# Shaping a minibinder against a histidine kinase domain

Our target is a bacterial signal transduction histidine kinase dimerisation/phosphoacceptor domain-containing protein.

Target sequence: MATPQTPVTLTPEQVAELNEKLATTRHDINNNLSLIVAAVELLRRKPELAPRMIESISQQPDKIIAQMRAFSAEFEQTLGITKE

Starting binder: PRFMRFFRRNLSGPSGKRFIAALAKLAAAEEAAERGDPAGNLSDEEIDEIVDTTFDFQDAVDAQ

Modelled complex:
Amino acid sequence: MATPQTPVTLTPEQVAELNEKLATTRHDINNNLSLIVAAVELLRRKPELAPRMIESISQQPDKIIAQMRAFSAEFEQTLGITKE
Amino acid sequence: PRFMRFFRRNLSGPSGKRFIAALAKLAAAEEAAERGDPAGNLSDEEIDEIVDTTFDFQDAVDAQ
Repeated sequence: MATPQTPVTLTPEQVAELNEKLATTRHDINNNLSLIVAAVELLRRKPELAPRMIESISQQPDKIIAQMRAFSAEFEQTLGITKE
Repeated sequence: PRFMRFFRRNLSGPSGKRFIAALAKLAAAEEAAERGDPAGNLSDEEIDEIVDTTFDFQDAVDAQ
């Protein structure tokens, strides 16, 4: 991961926008994780739900990865970092 | 702000509130089961309601 070669200065507005995006990203990932937790617990209690629960559980990691990538891209764009 | 509008849509909707309650119910049942309390045994009807709530929330999140 590349590091800036010189100090980066952000305006208060840029910092606020990054913080808001970070909070949104954390919330969305928590939603995805909560769905996994619920699906696993339901599966443990009622194994005949397996097809529905496995489908739900399988979808969430890709969504989490996409959320992380979207934040990383905005972070790097704001700081002027080019990822190699 | 876009952030406030997003949270209001996802958290203030009936599916979001029901899902938070469903997660709390699952957590309470797990704690009760760990101490041997019969309250940890959710009925089939309770489990089916939590399933419906979970998928309603998933559908609401996916519609974003």

Nothing here is measured: every structure and every outcome is a computed prediction.

## The binder's second helix and the adjoining loop

We begin in the binder's second helix with p.Phe19Leu, and predicted binding is essentially unchanged. The phenylalanine rests against target Ser34, Leu35 and Ala38, whereas the smaller leucine only grazes Ser34 and Ala38. Meanwhile, binder Phe3 picks up a contact with target Val37, which may offset the loss. The starting design remains the running best.

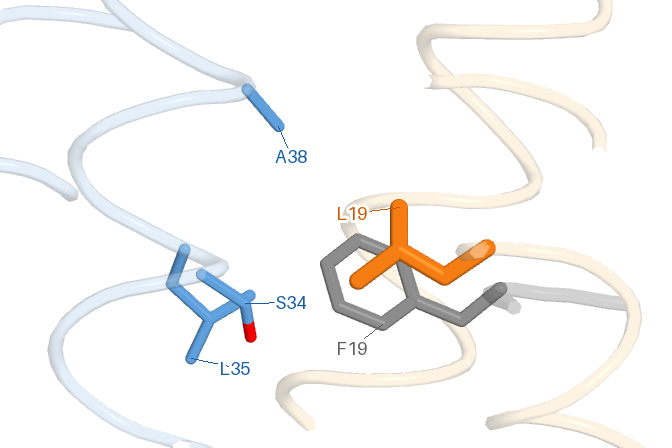
Here we see p.Phe19Leu, with the old side chain in gray, the new one in orange, and target Ser34, Leu35 and Ala38 in blue. These views use one predicted model apiece and draw its polar contacts as dashes; the text goes by what most predictions agree on, which may be fewer bonds.

Round two takes us into the loop with p.Asn41Gln, which is predicted to be harmless. Neither amide makes a lasting contact with the target. Nearby, binder Gly40 loses its backbone hydrogen bond to target Arg45, and binder Leu42 loses its packing on the same arginine, at no apparent cost. We keep Asn41.

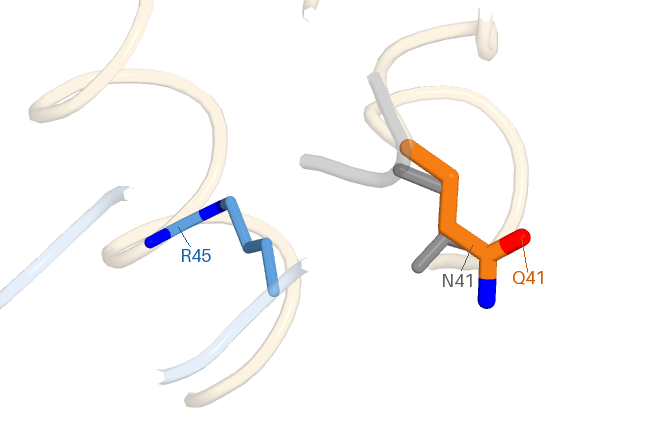
The substitution p.Asn41Gln is shown with target Arg45.

One residue along the binder, p.Leu42Tyr is expected to reduce affinity. The leucine lies against target Arg45, but with tyrosine there is no reliable bound structure to inspect. Perhaps the larger, stiffer ring does not fit between the loop and the target. The leucine stays.

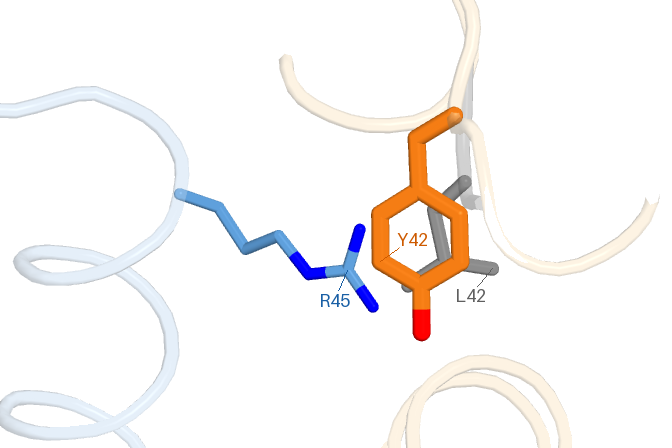
This view shows binder p.Leu42Tyr beside target Arg45.

## Along the second and third helices

In round four, p.Ile50Val in the third helix leaves predicted binding about where it was. Both side chains pack against the target's own Leu42. Valine is one carbon smaller but still branched and nonpolar, which seems sufficient for this contact. The running best retains Ile50.

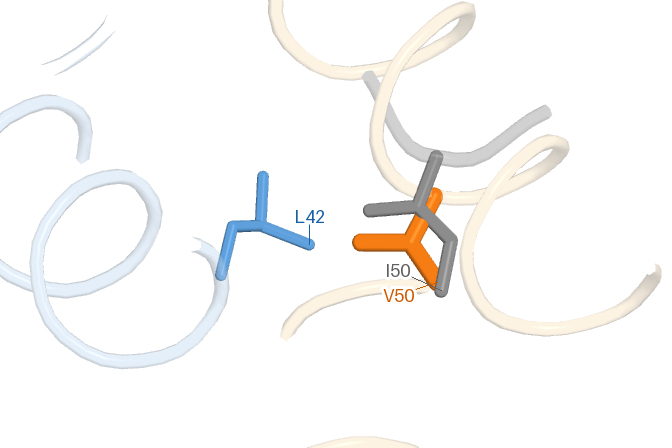
Binder p.Ile50Val appears with target Leu42.

A turn further on comes p.Thr53Ile, and it is expected to enhance affinity. Neither threonine nor isoleucine touches the target consistently, so the contacts do not explain the gain. Isoleucine generally suits a helix better than threonine and might steady the binder's own fold, though that is conjecture. We carry Ile53 forward in the new running best.

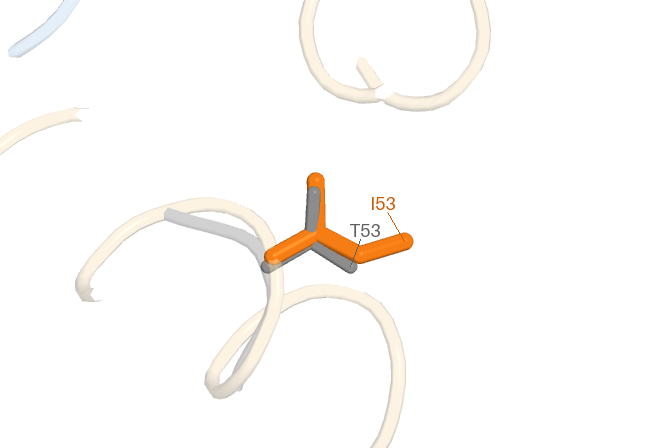
The substitution p.Thr53Ile is shown alone, with no target residue near enough to draw.

Back in the second helix, round six tries p.Ala29Leu, which is computed to be unfavorable. The alanine just brushes target Arg45, and the leucine variant cannot be placed on the target with confidence. One reading is that there is room for a methyl group and little more: a light contact need not mean an empty pocket. We stay with alanine.

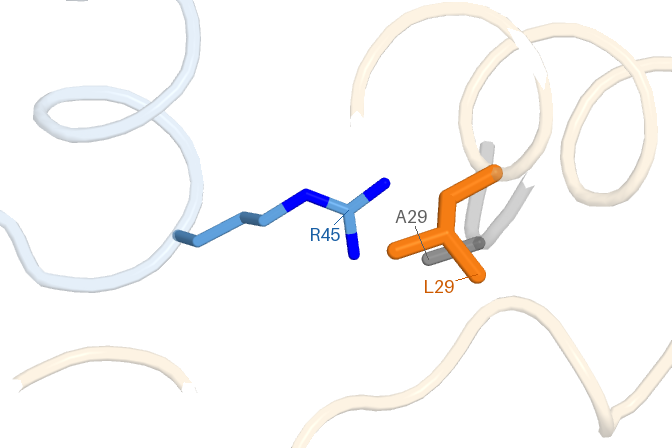
Here is p.Ala29Leu next to target Arg45.

In round seven we look at p.Phe57Gln, in the third helix. Predicted binding is sharply reduced. The phenylalanine ring covers target Asn31 and Leu35, while the glutamine variant yields no trustworthy complex. A flexible, polar amide is probably a poor replacement for a broad nonpolar face against that leucine. Phe57 is retained.

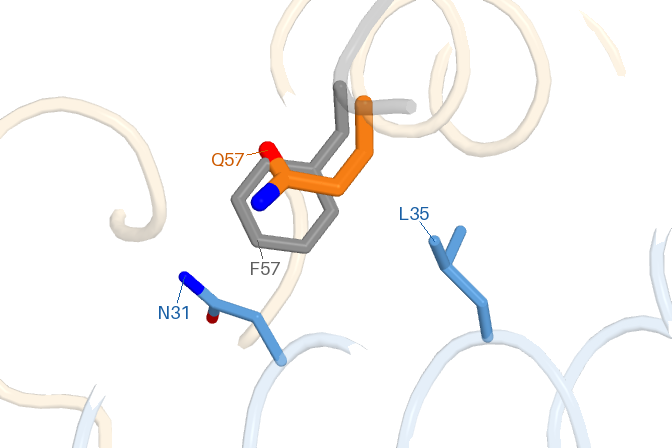
The substitution p.Phe57Gln is drawn with target Asn31 and Leu35.

Next door, p.Gln58Ile is expected to hurt considerably. This glutamine does two jobs, packing on target Leu35 and hydrogen bonding to target Ser56 and Gln60. With isoleucine, the bound arrangement is uncertain. The cause could be the missing amide, or it could be shape, since isoleucine branches close to the backbone and has less reach. This round cannot separate the two, and we keep Gln58.

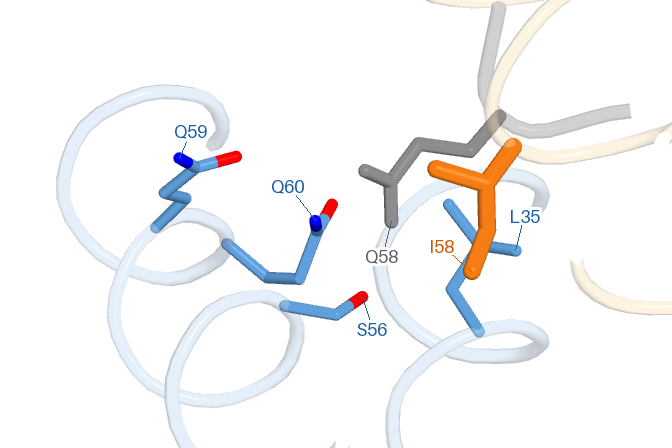
We see p.Gln58Ile with target Leu35, Ser56, Gln59 and Gln60.

Round nine is p.Phe57Tyr, and it is predicted to be harmful, though less so than glutamine at this position. The ring still lies on target Asn31 and Leu35, and the tyrosine adds a hydrogen bond to Asn31. Binder Phe6 even gains a contact with target Leu33. So the contacts alone do not account for the result. Possibly, stripping water from the hydroxyl costs more than the new bond repays, and a dislike of polar groups here would fit both substitutions. Phenylalanine stays.

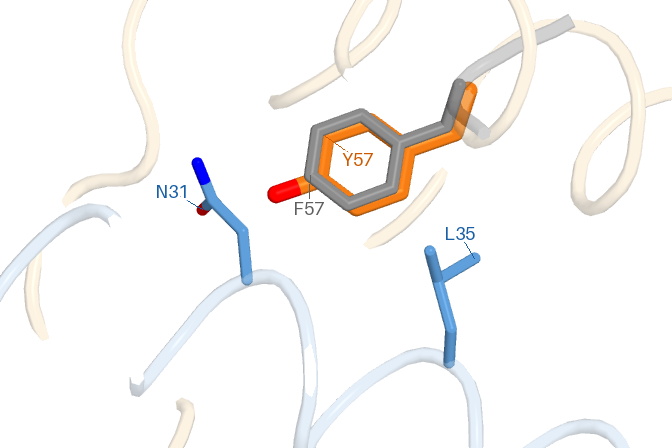
This close-up shows p.Phe57Tyr against target Asn31 and Leu35.

For round ten we return to the second helix, where p.Glu30Tyr is computed to be strongly unfavorable. The glutamate sits near target Glu41, another negative charge, but in the running best it also forms a salt bridge with target Arg44; in the starting model its partner is Arg45. The tyrosine variant has no dependable placement. Losing the attraction to these arginines, adding a bulky ring, or both, may outweigh any relief from repulsion. Glu30 remains.

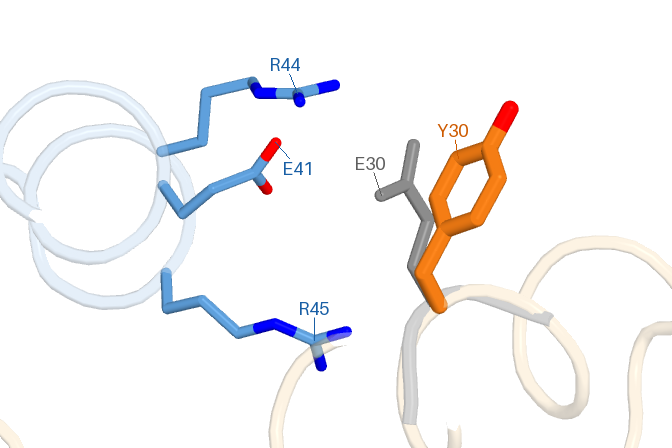
The p.Glu30Tyr variant is laid onto the earlier design's pose, with target Glu41, Arg44 and Arg45.

## The target surface between Leu35 and Met53

Round eleven brings p.Thr54Tyr, in the binder's third helix, and predicted binding is improved. Threonine only skims target Leu35, Ala38 and Leu42. Tyrosine packs against these and also reaches target Ala39, Met53 and Ser56, with hydrogen bonds to Ser56 and the backbone of Leu35. It appears to fill a largely nonpolar hollow between the target's helices while finding partners for its polar tip. Tyr54 joins Ile53 in the running best.

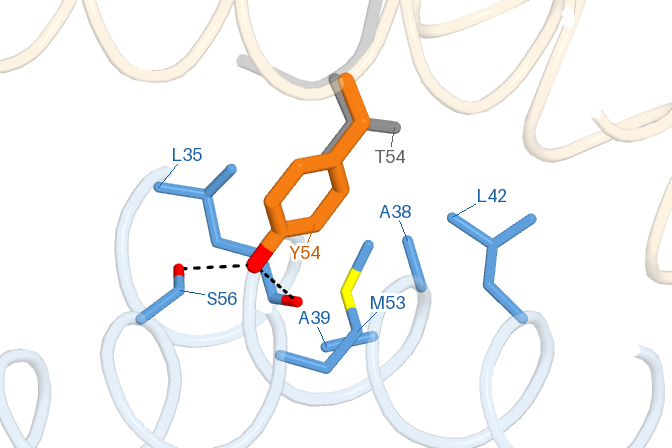
Here p.Thr54Tyr sits among target Leu35, Ala38, Ala39, Leu42, Met53 and Ser56.

At the same position, p.Tyr54Trp is expected to enhance affinity further. Tryptophan preserves the hydrogen bond to the backbone of target Leu35 and packs on Leu35, Ala39, Met53 and Ser56. In this model it gives up the hydrogen bond to Ser56 and the packing on Ala38 and Leu42, so the gain does not come from having more partners. The broader indole may simply fill the space more snugly. The running best now carries Trp54.

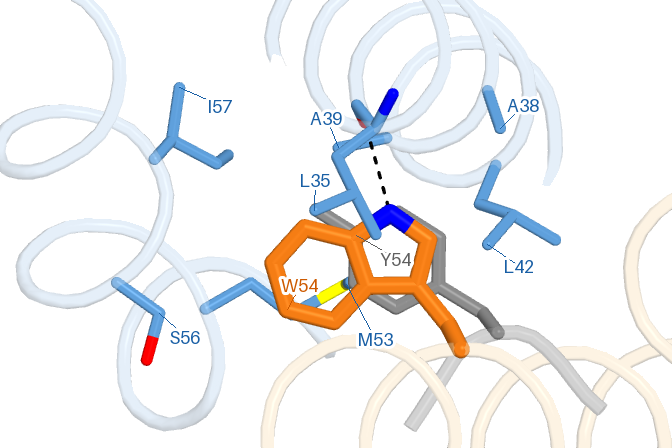
The substitution p.Tyr54Trp is shown with target Leu35, Ala38, Ala39, Leu42, Met53, Ser56 and Ile57.

Round thirteen tries p.Trp54Phe, which is expected to reduce affinity greatly. Phenylalanine packs on the same target residues that tyrosine does, but the hydrogen bond to the Leu35 backbone is gone. Binder Leu26 also loses touch with target Ala38.

Let's compare the three rings. Tyrosine can donate a hydrogen bond through its hydroxyl, tryptophan through its ring NH, and phenylalanine has no such group. A reasonable inference is that a ring covering this piece of target backbone also needs to offer it a donor. We keep Trp54.

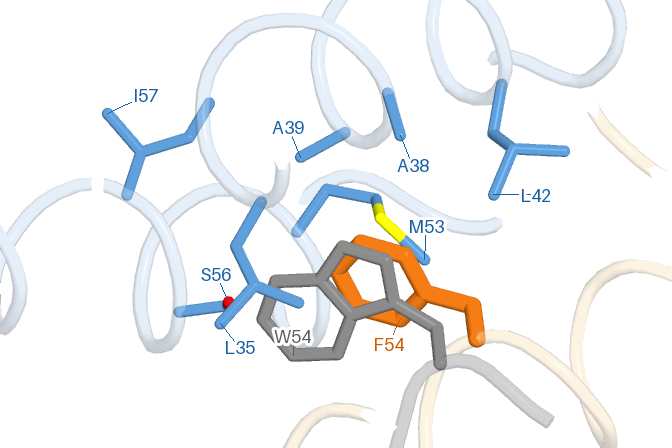
This view places p.Trp54Phe among target Leu35, Ala38, Ala39, Leu42, Met53, Ser56 and Ile57.

## Around target Ala38, Leu42 and Ser56

In round fourteen, p.Leu23Phe in the second helix is predicted to be helpful. In the running best, the leucine makes only glancing contact with target Ser34 and Ala38. Phenylalanine settles against target Ala38 and Leu42, a nonpolar patch where the small alanine plausibly leaves room for a ring.

The surroundings shift too. Binder Phe3 gains packing on target Glu41, and binder Phe6 on target Asn30 and Leu33. In exchange, binder Phe19 leaves target Leu35, binder Leu26 leaves target Ala38, and binder Asp48 loses its salt bridge to target Lys46. The benefit may therefore include a wider reseating of the binder. Phe23 enters the running best.

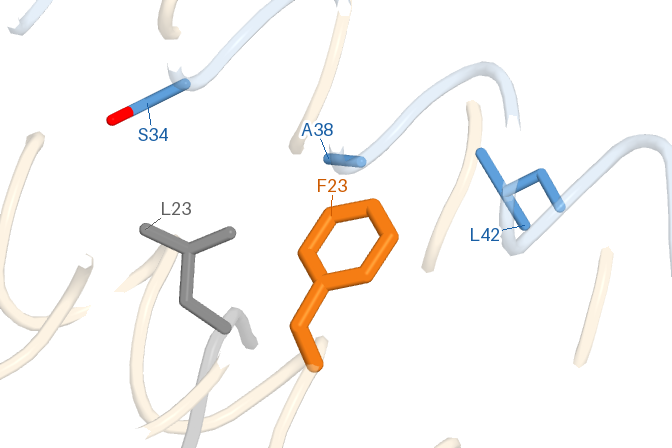
We see p.Leu23Phe with target Ser34, Ala38 and Leu42.

Round fifteen revisits the third helix with p.Gln58Met, and predicted binding is about the same. Methionine gives up the hydrogen bonds to target Ser56 and Gln60 but packs on Leu35 and Ser56. Binder Phe19 regains target Leu35, and binder Trp54 reaches target Ile57. Recall the large predicted penalty for isoleucine here. Together, the results suggest that a long side chain without early branching matters more than the amide, although the binder has also changed between those rounds. Gln58 stays.

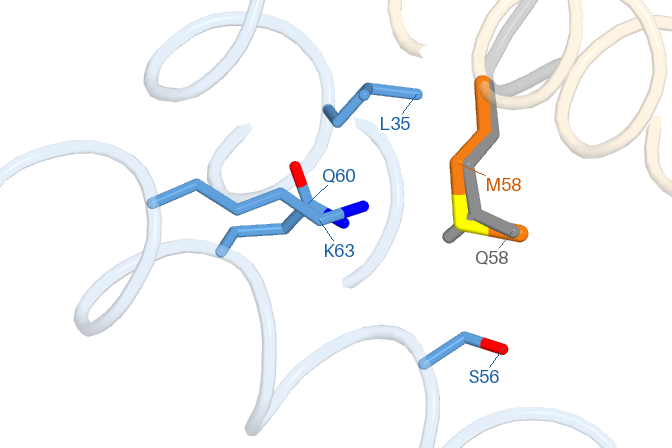
Here is p.Gln58Met with target Leu35, Ser56, Gln60 and Lys63.

In round sixteen, p.Leu26Val in the second helix is computed to be neutral. Leucine packs against target Glu41, Leu42 and Arg45, which the shorter valine scarcely reaches. Binder Gly40 also loses its hydrogen bond to target Arg45, and binder Val51 and Trp54 lose packing on target Leu42. The contacts do not tell us why so little changes. The running best keeps Leu26.

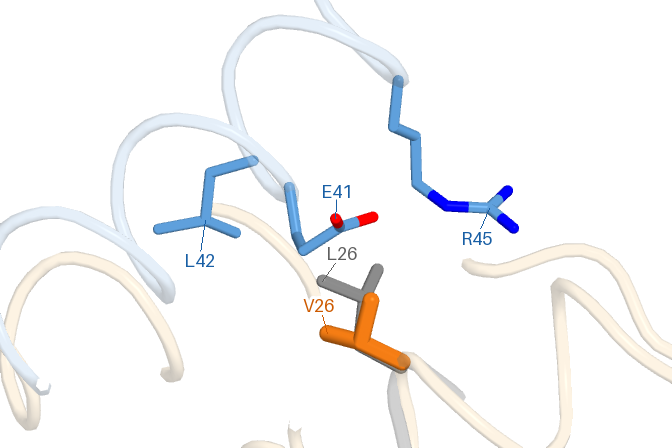
The substitution p.Leu26Val appears with target Glu41, Leu42 and Arg45.

## The whole interface

The best design overall carries p.Leu23Phe, p.Thr53Ile and p.Thr54Trp, the last reached by way of tyrosine. Its predicted binding is greatly improved over the start, and its interface is modelled with confidence.

Final binder: PRFMRFFRRNLSGPSGKRFIAAFAKLAAAEEAAERGDPAGNLSDEEIDEIVDIWFDFQDAVDAQ

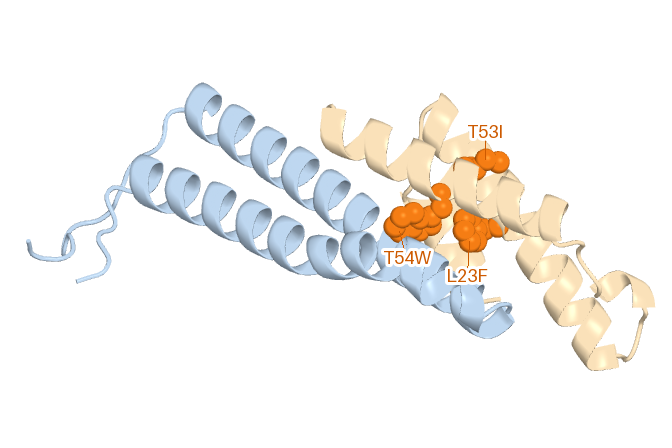
The whole final complex shows the target in pale blue and the binder in pale orange, with side chains that differ from the start as orange spheres.

So what does this target want from a binder? The predictions favor aromatic rings over the nonpolar surface formed by target Leu35, Ala38, Ala39, Leu42 and Met53. At binder position 54, they favor a large ring that can also hydrogen bond to the Leu35 backbone, with tryptophan ahead of tyrosine. They favor phenylalanine at 23 and 57, a long, flexible glutamine or methionine at 58, and glutamate over tyrosine at 30, near the target's arginines. Isoleucine at 53 is expected to help without a steady target contact.

Binder positions 19, 26 and 50 tolerate somewhat smaller nonpolar side chains, and 41 accepts glutamine, all without predicted gain. The predictions argue against extra bulk at binder positions 29 and 42 beside target Arg45, polar groups at 57, branching close to the backbone at 58, and a ring at 54 that has no hydrogen bond to give.